Editing a nanobody against a YozE SAM-like domain

The target is a YozE SAM-like domain-containing protein from Fictibacillus aquaticus.

Target sequence: MRLSGKWTEKMITKALADYFGSEETLPFSKEEYKELAHKVLQEWNGGENEEAFYSLVHDAVYDMLTN

Starting nanobody, numbered sequentially along the chain: QVQLVESGGGSVQAGGSLRLSCAASGRTFDLKIMAWFRQAPGKERENVAVIFLKSGITYYAESVKGRFTISRDNAKNTVYLQMNSLKPEDTAVYYCAASDEVPPNVTSPEAYDYWGQGTQVTVSS

All structures here are computed, and each edit's effect is inferred from the predicted interface rather than measured.

Round 1 applies Phe52→Met + Ser55→Phe + Tyr59→Val to CDR2 of the starting nanobody, the first reference. Phe52 rests against target Phe20 and Leu65. Ser55 hydrogen-bonds to the target's Leu65 backbone and touches its Asn67, while Tyr59 contacts target Phe20 and hydrogen-bonds to target Thr25. The variant comes out far behind in the prediction, with no reliable binding pose. Losing aromatic surface or crowding the small serine's site could each be responsible.

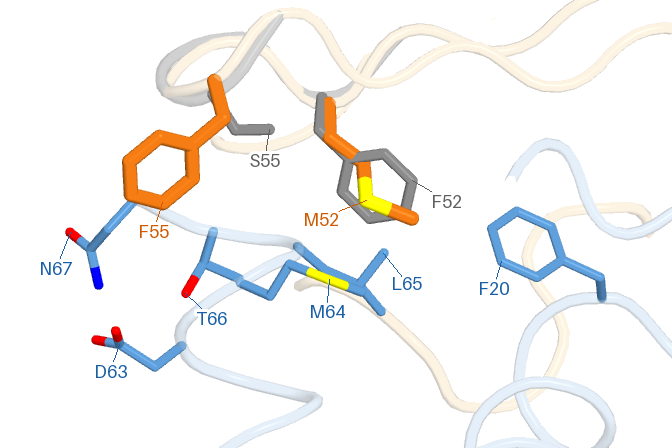
Ser55→Phe and Phe52→Met, overlaid on the earlier design's pose near target Phe20 and Asp63 to Asn67, with old side chains gray, new ones orange and target residues blue. Throughout, dashed lines are the polar contacts of just the one model drawn; the text follows the consensus of the predictions, so the two can differ.

Round 2 tries Ile57→Leu + Tyr59→Gln. Ile57, also in CDR2, sits against a hydrophobic patch formed by target Phe28, Met64 and Leu65. The modelled interface deteriorates. Leu57 no longer reaches Met64, and Gln59 keeps target Phe20 but loses Thr25. Leucine branches differently from isoleucine and glutamine lacks a ring, so both may fit less closely.

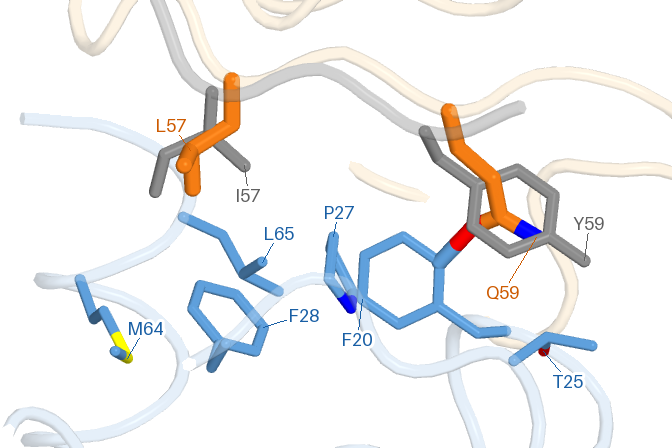
Ile57→Leu and Tyr59→Gln with target Phe20, Thr25, Phe28, Met64 and Leu65.

Round 3 combines Lys32→Gln + Tyr59→Glu + Asn105→Ala. Besides Tyr59, this alters CDR1's Lys32, which grazes target Tyr62, and CDR3's Asn105, whose backbone hydrogen-bonds to that of target Asp18 and Tyr19. The design falls far behind, and the prediction cannot place it confidently. A charged glutamate against the target's nonpolar Phe20 is a plausible culprit.

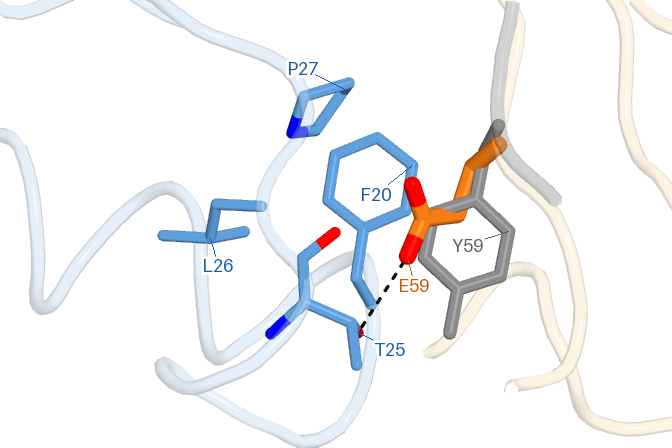
Tyr59→Glu beside target Phe20, Thr25, Leu26 and Pro27.

Round 4 pairs Phe52→Met + Asn105→Thr, changing the ring on target Phe20 and Leu65 and the residue paired with the target's backbone. The modelled interface is about as good as before, and the reference stays. Met52 keeps the same partners, while Thr105 bonds to the target's Asp18 backbone and leans on its Tyr19 and Phe20. Methionine seems a workable hydrophobic substitute, which shifts suspicion in round 1 toward the other edits.

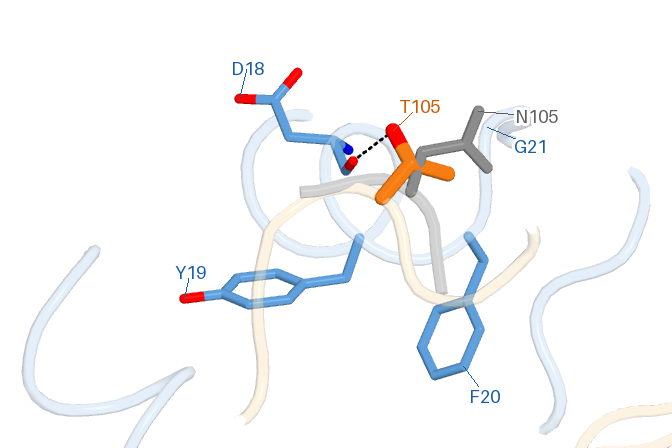
Asn105→Thr next to target Asp18, Tyr19, Phe20 and Gly21.

Round 5 makes Lys54→Ser + Ser55→Lys + Asn105→Thr. Lys54 and Ser55 both touch Asn67, the target's last residue, and Ser55 also bonds to its Leu65 backbone. The modelled interface deteriorates sharply, leaving no dependable pose. Since Thr105 was tolerated in round 4, the CDR2 edits are likelier causes, perhaps because a long lysine cannot make serine's close hydrogen bond.

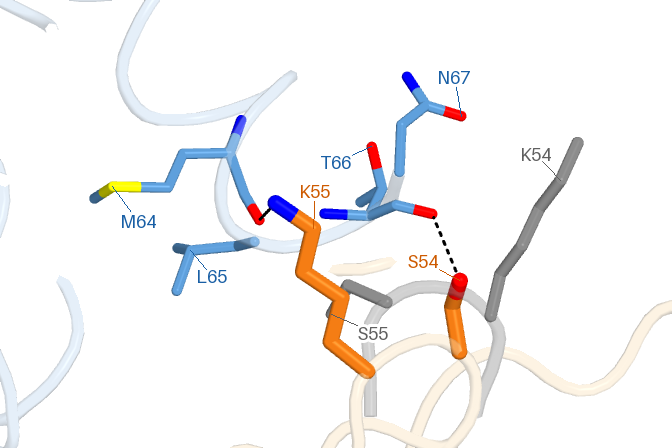
Ser55→Lys and Lys54→Ser by target Met64, Leu65, Thr66 and Asn67.

Round 6 introduces Glu101→Asp + Pro104→Lys in CDR3. Glu101 has no stable partner, and Pro104 only brushes target Asp18 and Tyr19. This variant comes out ahead in the prediction and becomes the reference. Lys104 lies against Asp18 and forms a salt bridge with it, and the binder's Val102 gains target Thr66. Pairing opposite charges is the visible explanation, though Asp101 may help indirectly.

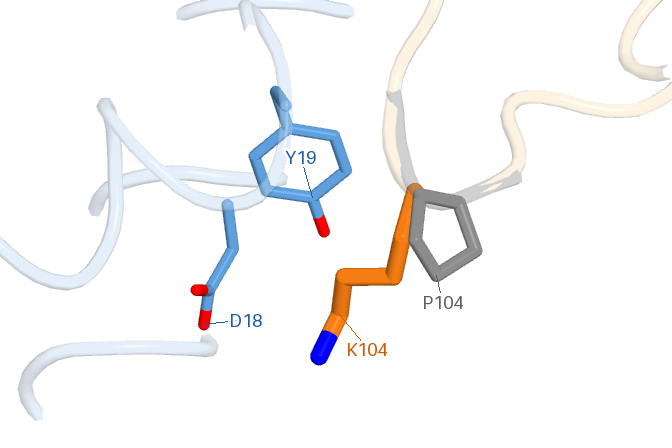
Pro104→Lys with target Asp18 and Tyr19.

Round 7 tests Phe52→Met + Ile57→Gly + Pro103→Leu. Phe52 and Ile57 share target Leu65, while Pro103 makes only glancing contact with target Tyr19. The result is far behind the reference, without a trustworthy pose. Glycine has no side chain to cover the target's Phe28, Met64 and Leu65, which probably matters more than the previously tolerated Met52.

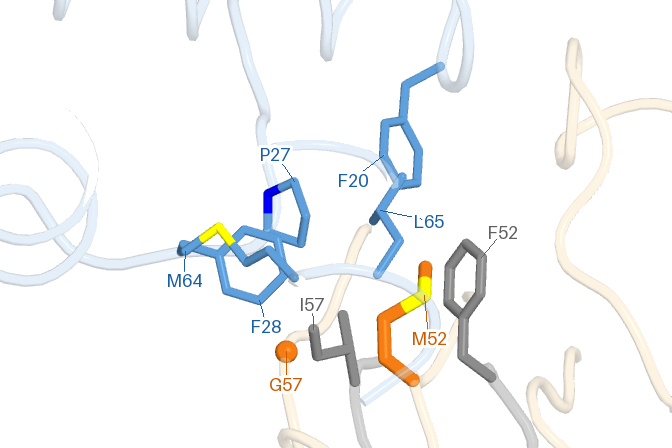
Phe52→Met and Ile57→Gly among target Phe20, Phe28, Met64 and Leu65.

Round 8 takes Ile57→Leu + Thr107→Ala, altering the residue on the hydrophobic patch and a CDR3 residue that skims target Tyr19 and Phe20. The pair comes out behind in the prediction. Leu57 again misses target Met64, Ala107 has no lasting contact, and the binder's Val102 leaves target Thr66 for Tyr62. A looser fit at 57 would agree with round 2.

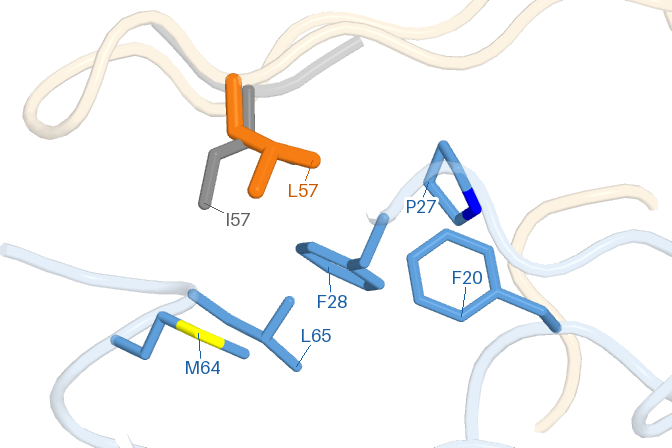
Ile57→Leu against target Phe20, Pro27, Phe28, Met64 and Leu65.

Round 9 brings Phe52→Tyr + Tyr59→Asn + Val106→Asp. All the original side chains touch target Phe20. Tyr59 also reaches target Thr25 and Pro27, and Val106 pairs its backbone with target Tyr19. The modelled interface deteriorates greatly. Tyr52 keeps its partners, but Asn59 retains only Phe20, Asp106 keeps only the backbone bond, and the binder's Lys104 loses its salt bridge. Surrounding Phe20 with more polar groups probably costs hydrophobic burial.

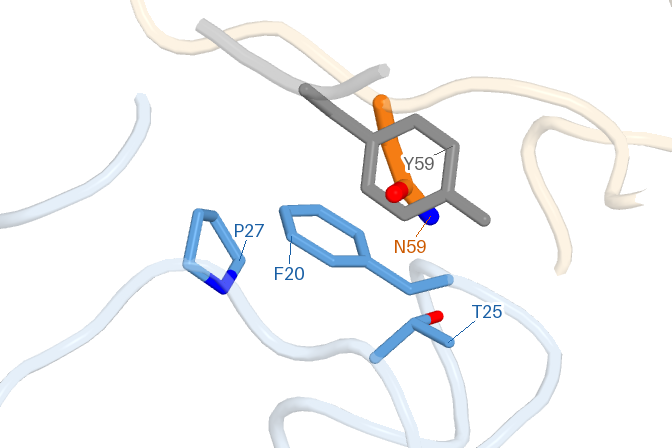
Tyr59→Asn near target Phe20, Thr25 and Pro27.

In round 10 the edits are Asn105→Gly + Thr107→Tyr. Asn105 holds the target through its backbone, and Thr107 lies at the fringe of target Tyr19 and Phe20. The prediction is essentially level, so neither edit is kept. Gly105 preserves the backbone bonds, suggesting that the asparagine side chain is dispensable. Tyr107 gains target Phe20 and Gly21, while the binder's Tyr59 loses its hydrogen bond to target Thr25.

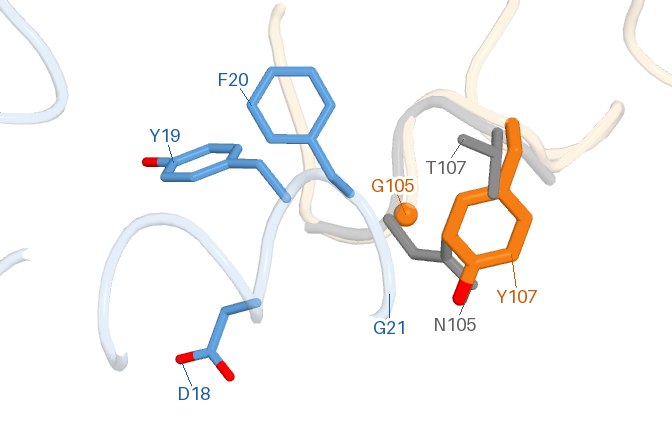
Asn105→Gly and Thr107→Tyr along target Asp18 to Gly21.

Round 11 uses Lys104→Pro + Asn105→Gly + Glu110→Ser. Lys104 carries the salt bridge to target Asp18, Asn105 pairs with the target's backbone, and CDR3's Glu110 has no regular partner. The modelled interface holds roughly steady, and the reference is unchanged. Pro104 still touches Asp18, and the binder's Val106 now rests on target Tyr19. Either the accompanying edits compensate, or the salt bridge matters less than round 6 suggested.

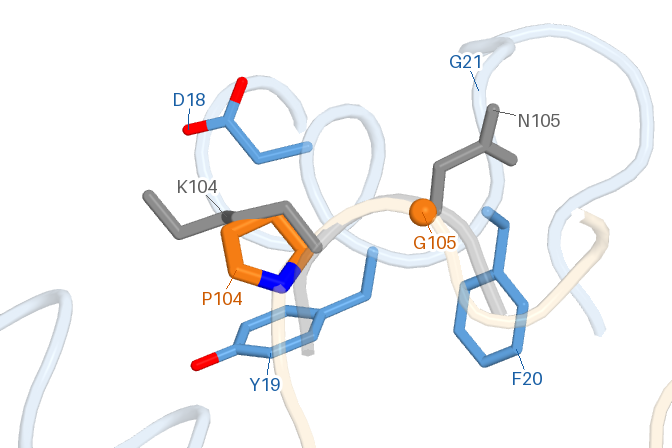
Lys104→Pro and Asn105→Gly with target Asp18, Tyr19, Phe20 and Gly21.

Round 12 tries Lys32→Tyr + Lys104→Val, replacing one lysine at the edge of target Tyr62 and another paired with target Asp18. The variant ends up behind in the prediction. Tyr32 reaches target Thr66, and Val104 touches Asp18 without offering it a charge. The lost pairing may contribute, but round 11 managed without it, so Tyr32 is also a suspect.

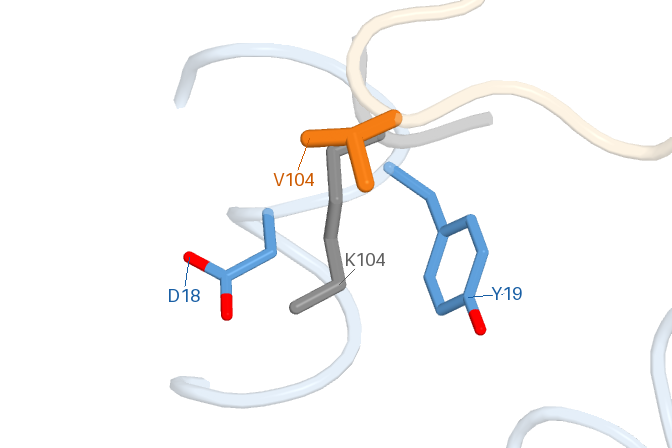
Lys104→Val beside target Asp18 and Tyr19.

Round 13 joins Ile57→Leu + Thr58→Leu + Asn105→Phe. Thr58 follows the patch-covering Ile57 in CDR2 and scarcely meets target Pro27, while Asn105 supplies backbone bonds. The modelled interface deteriorates. Leu58 stays peripheral, and Phe105 keeps the bonds while adding target Gly21. Leu57 once more loses target Met64, which makes it the likeliest liability.

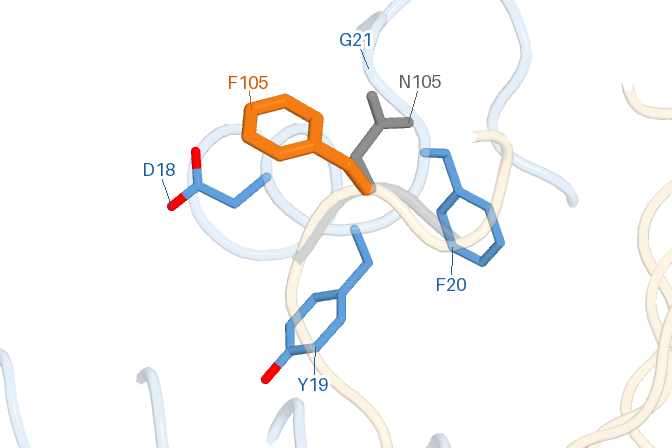
Asn105→Phe alongside target Asp18, Tyr19, Phe20 and Gly21.

Round 14 applies Lys54→Tyr + Ile57→Leu + Asn105→Val, at positions facing the target's Asn67, its hydrophobic patch and its Asp18–Tyr19 backbone, respectively. The prediction puts this design far behind. Tyr54 only grazes target Thr66 and Asn67, and Val105 loses the backbone bonds. Leu57 does reach target Met64 this time, so the weakened contacts at 54 and 105 may better explain the size of the drop.

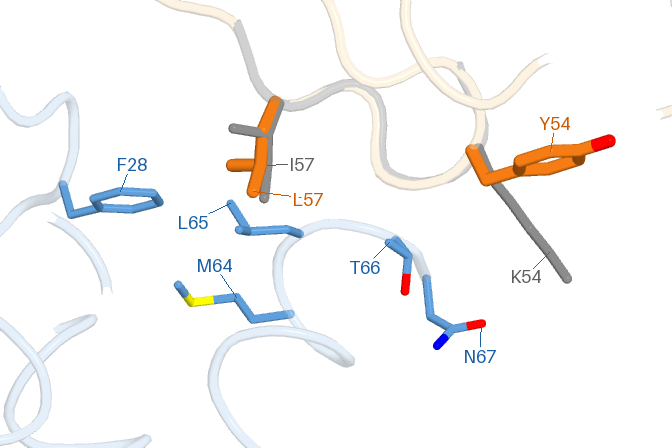
Ile57→Leu and Lys54→Tyr with target Phe28 and Met64 to Asn67.

Round 15 makes Lys54→Ser + Ser55→Asn + Thr58→Ser. The first two residues meet the target's C-terminal end, and Thr58 lies near target Pro27. The variant comes out behind. Ser54 trades target Asn67 for a bond to the Thr66 backbone, and Asn55 bonds to the backbone of target Met64 and Leu65. These contacts do not explain the loss, a reminder that new hydrogen bonds need not improve a design.

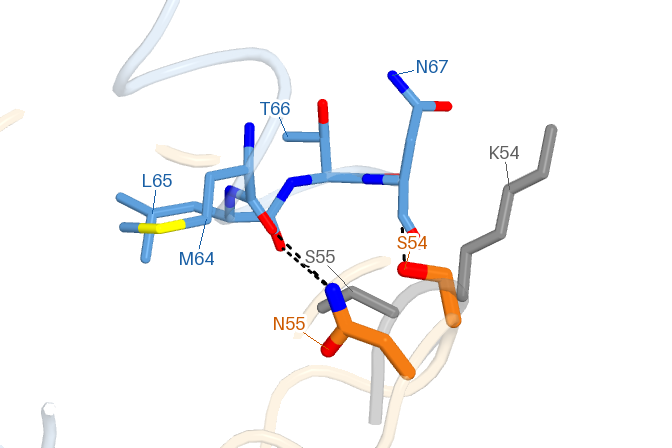
Ser55→Asn and Lys54→Ser near target Met64, Leu65, Thr66 and Asn67.

Round 16 combines Thr58→Leu + Asn105→Gly + Val106→Ile. Thr58 is at the margin by target Pro27, Asn105 and Val106 pair with the target's backbone, and Val106 also touches target Phe20. The modelled interface improves, and all three edits enter the reference. The contact partners are unchanged. Isoleucine's extra carbon may cover Phe20 more fully, and glycine may ease the backbone pairing, but no edit can be credited alone.

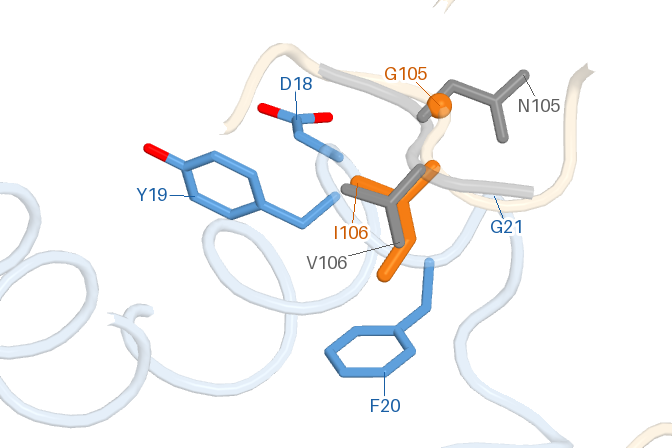
Asn105→Gly and Val106→Ile against target Asp18, Tyr19, Phe20 and Gly21.

Round 17 tests Pro103→Arg + Thr107→Leu + Glu110→Ser. Pro103 brushes target Tyr19, Thr107 brushes target Tyr19 and Phe20, and Glu110 has no consistent contact. The design comes out ahead in the prediction and takes over as the reference. Leu107 now settles against Phe20, while Arg103 and Ser110 add no contacts. Extra hydrophobic cover is a reasonable explanation, although Tyr107 reached the same ring in round 10 without a net gain.

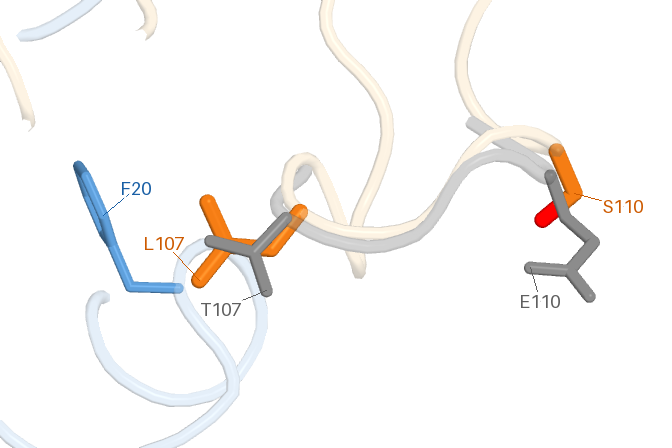
Thr107→Leu and Glu110→Ser, shown with target Phe20.

Round 18 introduces Ser55→Ala + Asp101→Tyr + Gly105→Ile. Ser55 bonds to the target's Leu65 backbone, Asp101 lightly touches target Tyr62, and Gly105 pairs with target Asp18 and Tyr19. The modelled interface deteriorates, so the reference stands. Ala55 lacks the hydroxyl for its bond, and Tyr101 finds no partner. Ile105 keeps the backbone pairing, but the binder's Leu107 slips off target Phe20. The missing hydroxyl and that lost cover could both contribute.

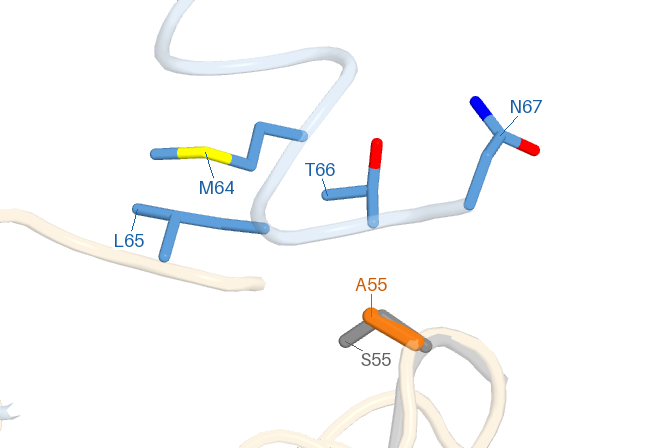
Ser55→Ala by target Met64, Leu65, Thr66 and Asn67.

The best design overall is that of round 17, which has a confidently predicted interface and comes out far ahead of the start. It carries Thr58→Leu + Glu101→Asp + Pro103→Arg + Pro104→Lys + Asn105→Gly + Val106→Ile + Thr107→Leu + Glu110→Ser.

Final sequence: QVQLVESGGGSVQAGGSLRLSCAASGRTFDLKIMAWFRQAPGKERENVAVIFLKSGILYYAESVKGRFTISRDNAKNTVYLQMNSLKPEDTAVYYCAASDDVRKGILSPSAYDYWGQGTQVTVSS

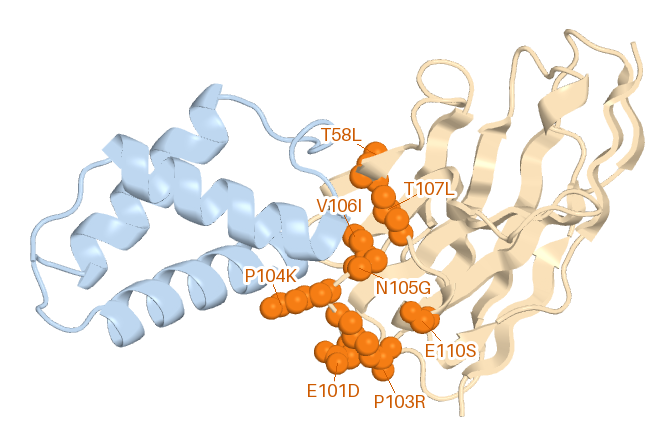
The whole final complex, with the target pale blue, the binder pale orange and side chains that differ from the start as orange spheres.

The predictions favor a binder that surrounds target Phe20 with nonpolar surface, using Phe52 and Tyr59 from CDR2 and Ile106 and Leu107 from CDR3. Methionine seems tolerable at 52, and Tyr59 appears to matter more for its ring than for its hydrogen bond, which the final design lacks. Isoleucine is preferred at 57, over target Phe28, Met64 and Leu65. At the target's C-terminal end, the favored residues are Lys54 against Asn67 and a small, hydroxyl-bearing Ser55 bonded to the Leu65 backbone.

In CDR3, the predictions favor keeping the backbone of positions 105 and 106 paired with target Asp18 and Tyr19, for which glycine at 105 suffices. Val102 rests on target Tyr19 and Thr66, and Lys104 offers target Asp18 a complementary charge that may help without being essential. Changes to avoid are smaller or charged replacements for Tyr59, leucine or glycine at 57, aspartate at 106, and substitutions at 54 or 55. Each appeared only in designs that came out behind, though always alongside other edits, so their individual costs remain inferences.